# Reading side-chain replacements in a nanobody against a DUF2750 protein

The target, a DUF2750 domain-containing protein from Alteromonadaceae: MTNKNDVIAQSDPQSRYLFFMQSAVDHQEIWILNDSDGCVMFNTDDEDCVPVWPSQEHAQAWAVDEWQDCEAKSIELKVWLERWTRGLEGDELAVVVFPNIEQEGYVMDPEELDAALRKKMNKQQSR

The starting nanobody: QVQLVESGGGLVQPGRSLRLSCAASGYDISIFPSAWYRQAPGKQRELVASIFVARKPKYADSVKGRFTISRDNGKNTVYLQMNSLKPEDTAVYYCNVDEGEYWGQGTQVTVSS

Folding the sequences together gives this model.
Amino acid sequence: MTNKNDVIAQSDPQSRYLFFMQSAVDHQEIWILNDSDGCVMFNTDDEDCVPVWPSQEHAQAWAVDEWQDCEAKSIELKVWLERWTRGLEGDELAVVVFPNIEQEGYVMDPEELDAALRKKMNKQQSR
Amino acid sequence: QVQLVESGGGLVQPGRSLRLSCAASGYDISIFPSAWYRQAPGKQRELVASIFVARKPKYADSVKGRFTISRDNGKNTVYLQMNSLKPEDTAVYYCNVDEGEYWGQGTQVTVSS
């Protein structure tokens, strides 16, 4: 029997994106992978991306091989919206949402992710 | 309570090096922006170097190639390595975390023969 975390991690990029959006708003946090120097980044397409995950477990699963010294780190959603959106813009970084083992996922500009998160928060209140 | 404690300043001759440290407590520097500013007498405080998400630090033109900002997230500490110091680098250097939200008290750097 496959647990839900295993199933969603193997799903298509759109399903992982929607799961991430719901989880970030439900738990008011976003997960990254950190080392002693900074945030882990992936090269996807033609730009550097910061990967984000919906939970500690999903992020920590990436701390293997070359990233075995990295640690999953939570960022409060408030801190993300107030600091990380602008920080990522200033560093000219994109975000890859809930990447699969092949480092694939929705790649978004920080402003697009920020707007989507705010929209999701508003929708959660309206029903 | 957040505290930022700078150290490493002093009086040095031109061409020498200094390393400034900013030890943070009560705040996790690994998820917030960090910067060094300086203020010379009679001048406005200016950005010297900054670092945040990426390991792509930003520098004032006047210090590029001579100064290096870095951090050690395990020690919750930000550094400024200042090489090839010049008299025009004389200033009070301030550690800043969270885009102006938190400041250290400053450490004096004086470069004089």

The target site combined a helical stretch bearing Val79, Arg83, Trp84, Arg86 and Asp91, strand residues including Asn34, Lys73 and Ile75, and a loop around Asp35 and Asp37. Numbering runs sequentially along each chain, without an antibody scheme. All structures here were modeled, so every effect on binding is a prediction and none was measured. Each step changed one nanobody residue in the parent, the best design up to that point.

## 1. Glu101Lys

Glu101Lys in CDR3 was predicted to stabilize the complex, and it was carried forward. Neither side chain held a steady contact with the target, so contacts did not explain the gain. Added positive charge may have suited a target that is acidic overall.

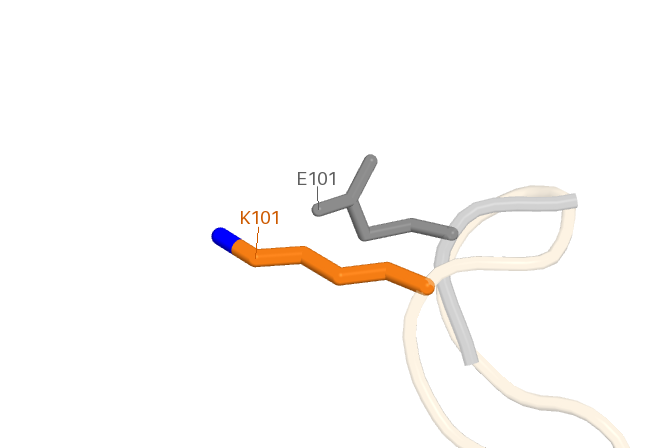
Glu101Lys, with the old side chain gray and the new one orange; target residues, blue in these close-ups, are too distant to appear here. Here and below, any dashes link polar atoms that lie close in one sampled model; a bond that most other predictions lack is treated as absent in the text.

## 2. Asp28Asn

Asp28Asn in CDR1 came out far behind in the prediction. Aspartate had formed a salt bridge with target Lys73, which asparagine only grazed. Because the two are nearly the same size, the lost charge was the likely cause.

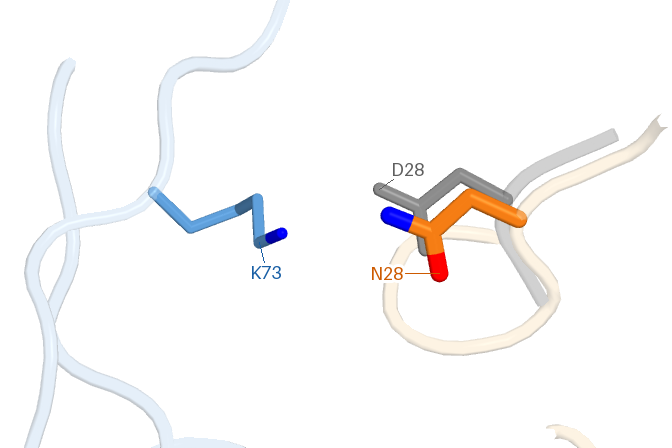
Asp28Asn beside target Lys73.

## 3. Val53Tyr

The prediction put Val53Tyr, in CDR2, behind the parent. Tyrosine kept valine's packing against target Trp84, Gly87 and Leu88, reached Leu93, and hydrogen-bonded to Asp91 and the backbone of Gly87 and Leu88. However, nanobody Ala54 lost its backbone hydrogen bond to Asp91. Fitting the ring may have cost more than its new contacts repaid.

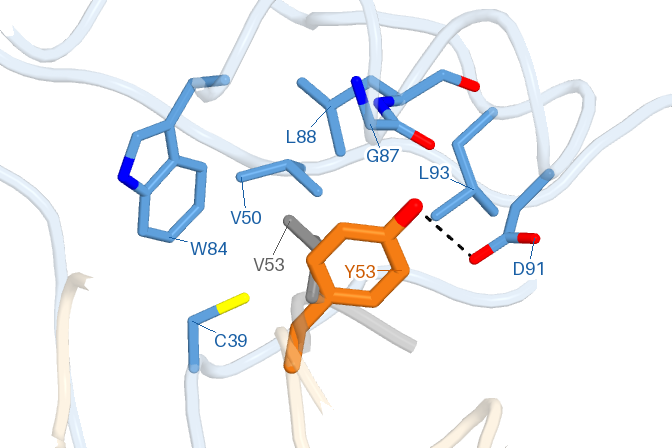
Val53Tyr among target Trp84, Gly87, Leu88, Asp91 and Leu93.

## 4. Ile31Trp

Ile31Trp was predicted to destabilize the complex severely. This CDR1 isoleucine had nestled against target Lys73, Ile75 and Trp84, with its backbone hydrogen-bonded to Trp84. The tryptophan variant could not be placed reliably, which suggested, without showing how, that the ring was too bulky.

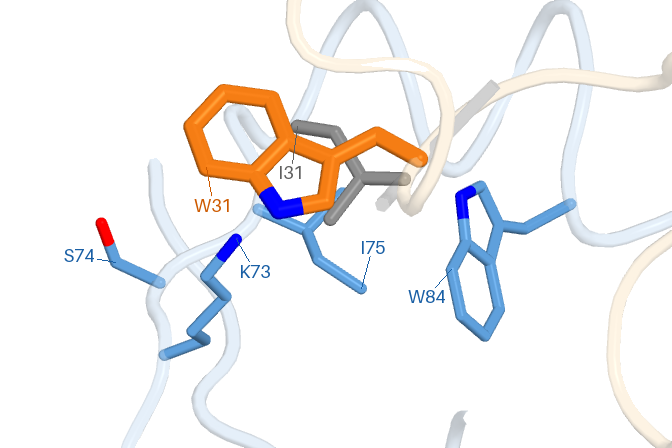
Ile31Trp with target Lys73, Ser74, Ile75 and Trp84.

## 5. Phe32Lys

With Phe32Lys in CDR1, the design fell far behind in the prediction. Lysine still lay against target Val79, and nanobody Arg55 gained contact with Gly38, but nanobody Glu99 lost a salt bridge to Arg83. A flexible cation was probably a poor substitute for an aromatic ring beside a valine and an arginine.

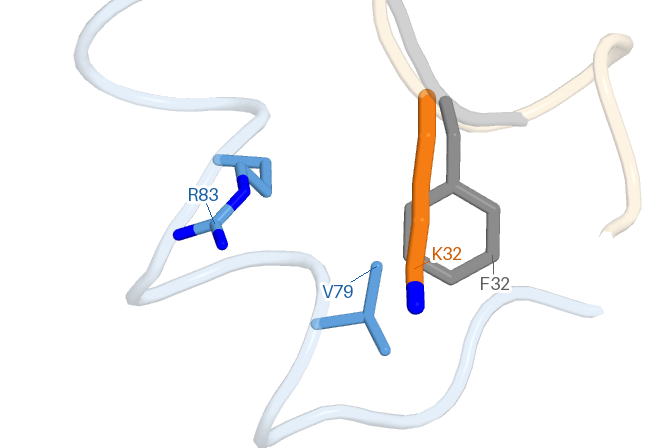
Phe32Lys near target Val79 and Arg83.

## 6. Ser30Asp

Ser30Asp, also in CDR1, was predicted to be strongly destabilizing. Aspartate kept serine's hydrogen bond to target Asn34 and added a salt bridge to Lys73, so the contacts alone did not account for the loss. Crowding, or the cost of stripping water from a larger polar group, may have outweighed the bridge.

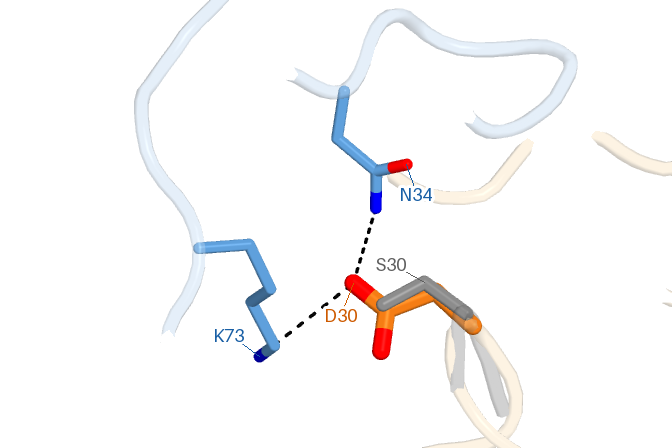
Ser30Asp with target Asn34 and Lys73.

## 7. Asp28Ser

Asp28Ser came out behind in the prediction. The salt bridge to target Lys73 became a hydrogen bond, and nanobody Arg55 picked up contact with Gly38. That hydrogen bond may explain why serine fared less badly than asparagine, though neither neutral residue matched aspartate.

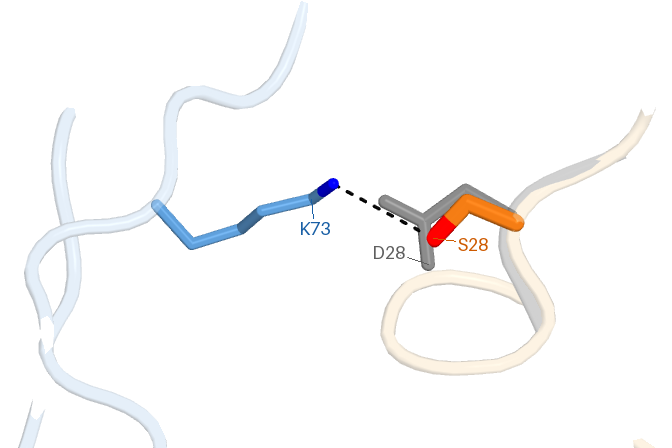
Asp28Ser beside target Lys73.

## 8. Arg55Ile

Arg55Ile in CDR2 left the predicted stability about the same, and the parent was kept. Arginine's salt bridge to target Asp35 gave way to isoleucine resting against Asp37, which framework Arg71 now also leaned on. Either the bridge was worth little or the new packing made up for it.

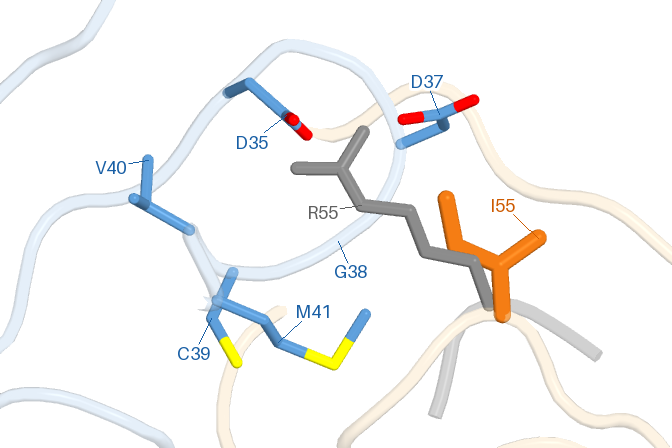
Arg55Ile along the target stretch from Asp35 to Met41.

## 9. Pro33Arg

Pro33Arg in CDR1 came out ahead in the prediction and joined Lys101 in the new parent. Proline had made no lasting target contact, whereas arginine formed a salt bridge with target Asp91.

Nearby nanobody residues shifted too. Phe32 gained contact with target Arg83, and Phe52 moved from Arg83 to Leu88. Val53 left Leu88 and formed a backbone-to-backbone hydrogen bond with Cys39, while Ala54 lost its backbone bond to Asp91. The new charge pair plausibly drove the gain, although this resettling may have contributed.

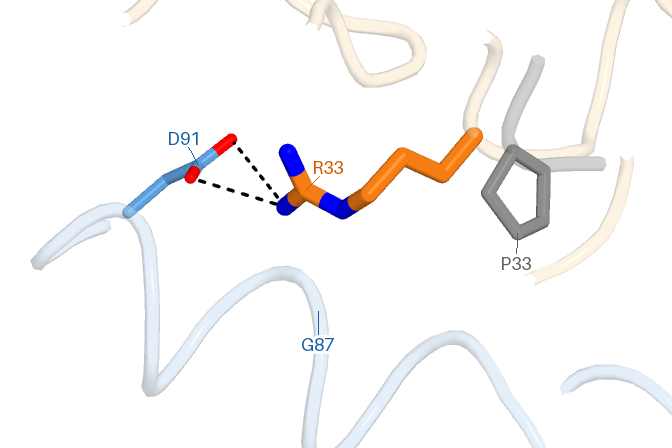
Pro33Arg with target Gly87 and Asp91.

## 10. Phe52Tyr

A large predicted destabilization followed Phe52Tyr in CDR2. Phenylalanine had sat against target Trp84, Gly87 and Leu88. Tyrosine stayed on Gly87 but otherwise turned to Arg83, hydrogen-bonding to its backbone. Nanobody Val53 exchanged Cys39 for Leu88, and both Arg33 and Lys58 lost their salt bridges to Asp91. Satisfying the hydroxyl apparently pulled the ring from its hydrophobic seat and disturbed its neighbors.

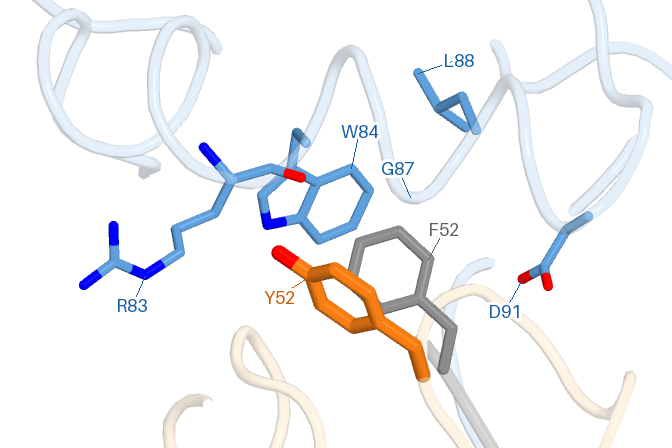
Phe52Tyr among target Arg83, Trp84, Gly87, Leu88 and Asp91.

## 11. Ser30Gln

Ser30Gln landed far behind the parent in the prediction. Serine by now only brushed target Asn34 and Lys73, while glutamine hydrogen-bonded to the former and pressed against the latter. As with aspartate, added contact accompanied a poorer result, hinting that this position had little room.

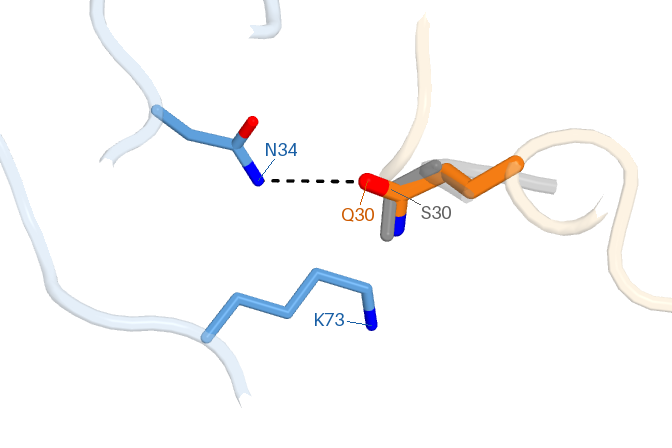
Ser30Gln with target Asn34 and Lys73.

## 12. Lys56Leu

Lys56Leu in CDR2 came out roughly level in the prediction and was not adopted. Lysine had touched target Met41 and Leu93, formed a salt bridge with Asp48 and hydrogen-bonded to the Asp91 backbone. Leucine simply lay against Asp91 and Leu93, and nanobody Arg55 lost a salt bridge to Asp37. Nonpolar packing may have offset polar bonds that had to compete with water.

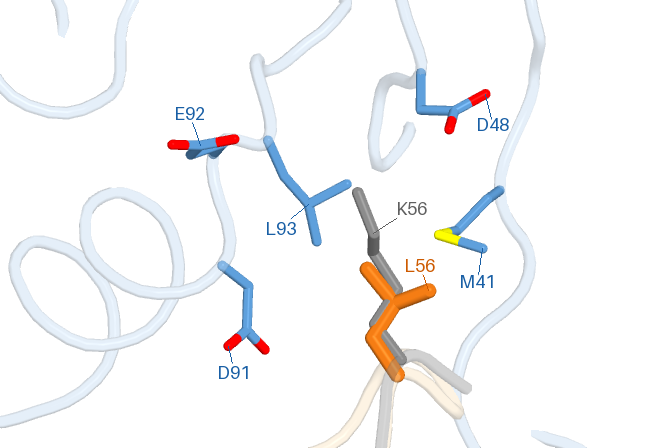
Lys56Leu near target Met41, Asp48, Asp91 and Leu93.

## 13. Asp98Thr

Asp98Thr in CDR3 was predicted to destabilize the complex greatly. Aspartate had rested against target Arg83 and formed a salt bridge with it. The threonine variant gave no dependable binding geometry, so its contacts could not be read, but the charge pair may have been an anchor.

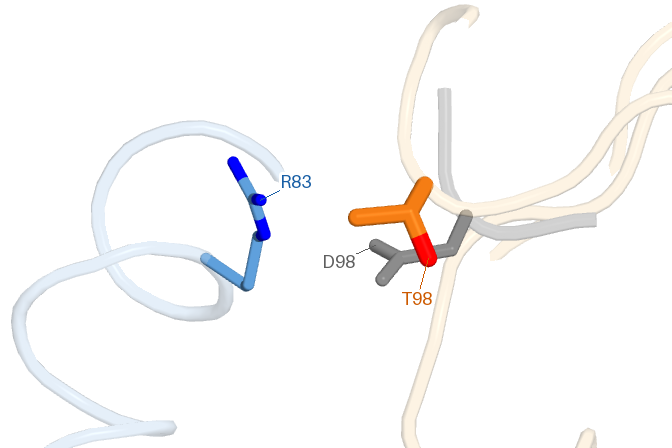
Asp98Thr beside target Arg83.

## 14. Ser30Ala

Ser30Ala made essentially no difference to the prediction, and serine stayed. Both residues only skimmed target Asn34 and Lys73. Set beside the aspartate and glutamine results, this suggested that small size mattered here and the hydroxyl did not.

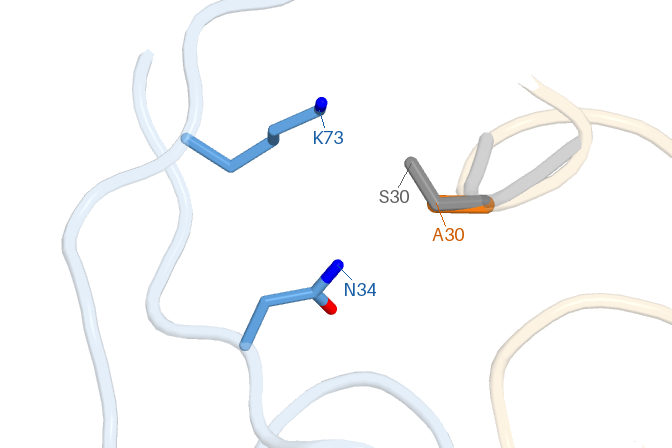
Ser30Ala with target Asn34 and Lys73.

## 15. Glu99Trp

The prediction placed Glu99Trp, in CDR3, far behind. Glutamate's salt bridge to target Arg86 was replaced by a ring lying against Arg83 and Gly87. In CDR2, Ala54 lost contact with target Met41, Arg55 its bridge to Asp37, and Lys56 its bond to the Asp91 backbone. The bulky ring may have shifted the nanobody as well as removing a charge pair.

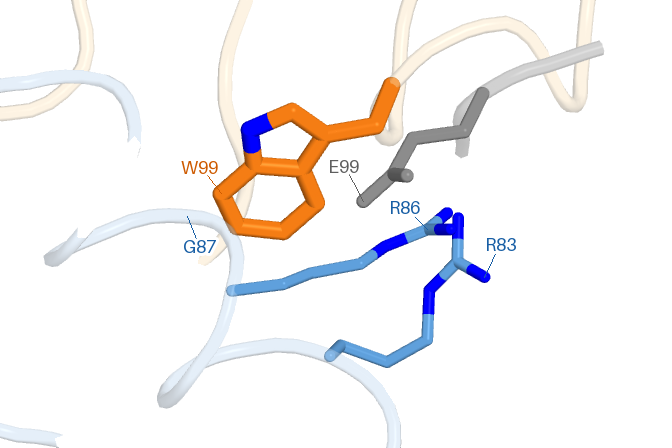
Glu99Trp near target Arg83, Arg86 and Gly87.

## 16. Phe32Tyr

Phe32Tyr was predicted to be about neutral, so the parent stood. Both rings lay against target Val79 and Arg83. Nanobody Arg55 traded its Asp37 bridge for a hydrogen bond to the Cys39 backbone, and Lys56 lost its bond to the Asp91 backbone. Unlike lysine, tyrosine preserved the aromatic face this position seemed to need.

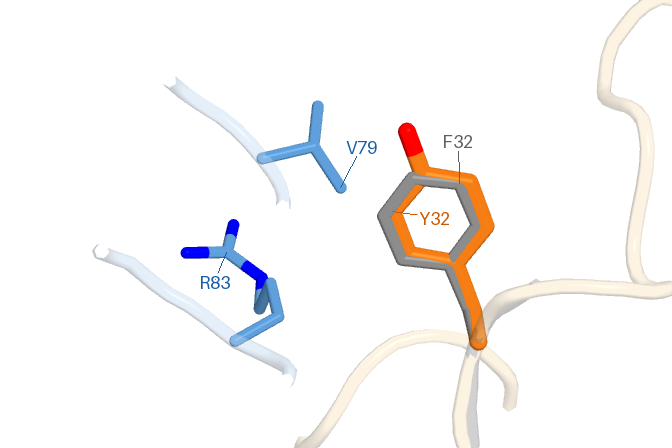
Phe32Tyr against target Val79 and Arg83.

## 17. Asp98Glu

Asp98Glu was predicted to destabilize the complex, though less than threonine had. Glutamate kept both the packing and the salt bridge with target Arg83, but nanobody Phe32 lost contact with that arginine. The charge was preserved, yet the extra methylene probably altered the local fit.

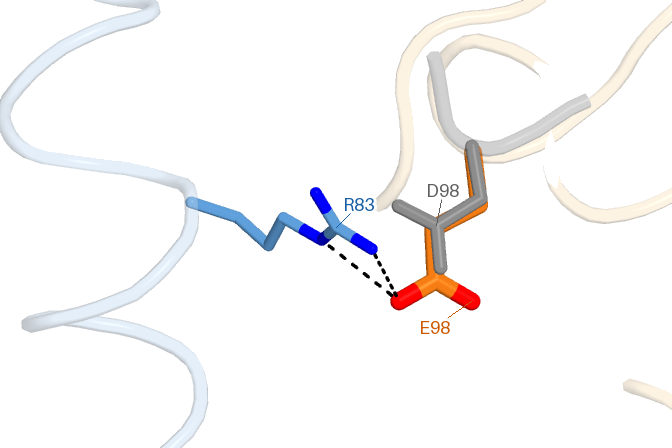
Asp98Glu beside target Arg83.

## What the predictions favored

The best design carried Pro33Arg + Glu101Lys and came out far ahead of the starting nanobody in the prediction, with a confidently modeled interface.

Its sequence: QVQLVESGGGLVQPGRSLRLSCAASGYDISIFRSAWYRQAPGKQRELVASIFVARKPKYADSVKGRFTISRDNGKNTVYLQMNSLKPEDTAVYYCNVDEGKYWGQGTQVTVSS

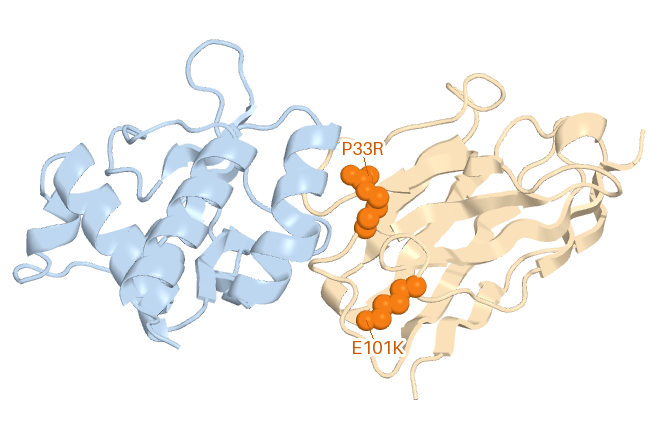
The final complex, with the target pale blue, the nanobody pale orange and the side chains at positions 33 and 101 as orange spheres.

The predictions favored matching charges at particular spots: nanobody Asp28 with target Lys73, the short Asp98 with Arg83, Glu99 with Arg86, and Arg33 with Asp91, which nanobody Lys58 also engaged. Lysine was preferred to glutamate at 101 for reasons that stayed unclear, especially since it ended up near the like charge of target Arg83. Framework Asn73, never varied, hydrogen-bonded to the backbone of target Asp35 and Ser36.

Around target Trp84, the models favored keeping the nanobody's hydrophobic Ile31, Phe52 and Val53. Position 32 accepted either phenylalanine or tyrosine against target Val79 and Arg83, and position 30 did best with serine or alanine. Positions 55 and 56 tolerated aliphatic residues without gain.

The predictions argued against larger rings at 31 and 53, a hydroxyl on the ring at 52, lysine at 32, bigger side chains at 30, and giving up the acids at 28, 98 or 99, even where a replacement made new contacts.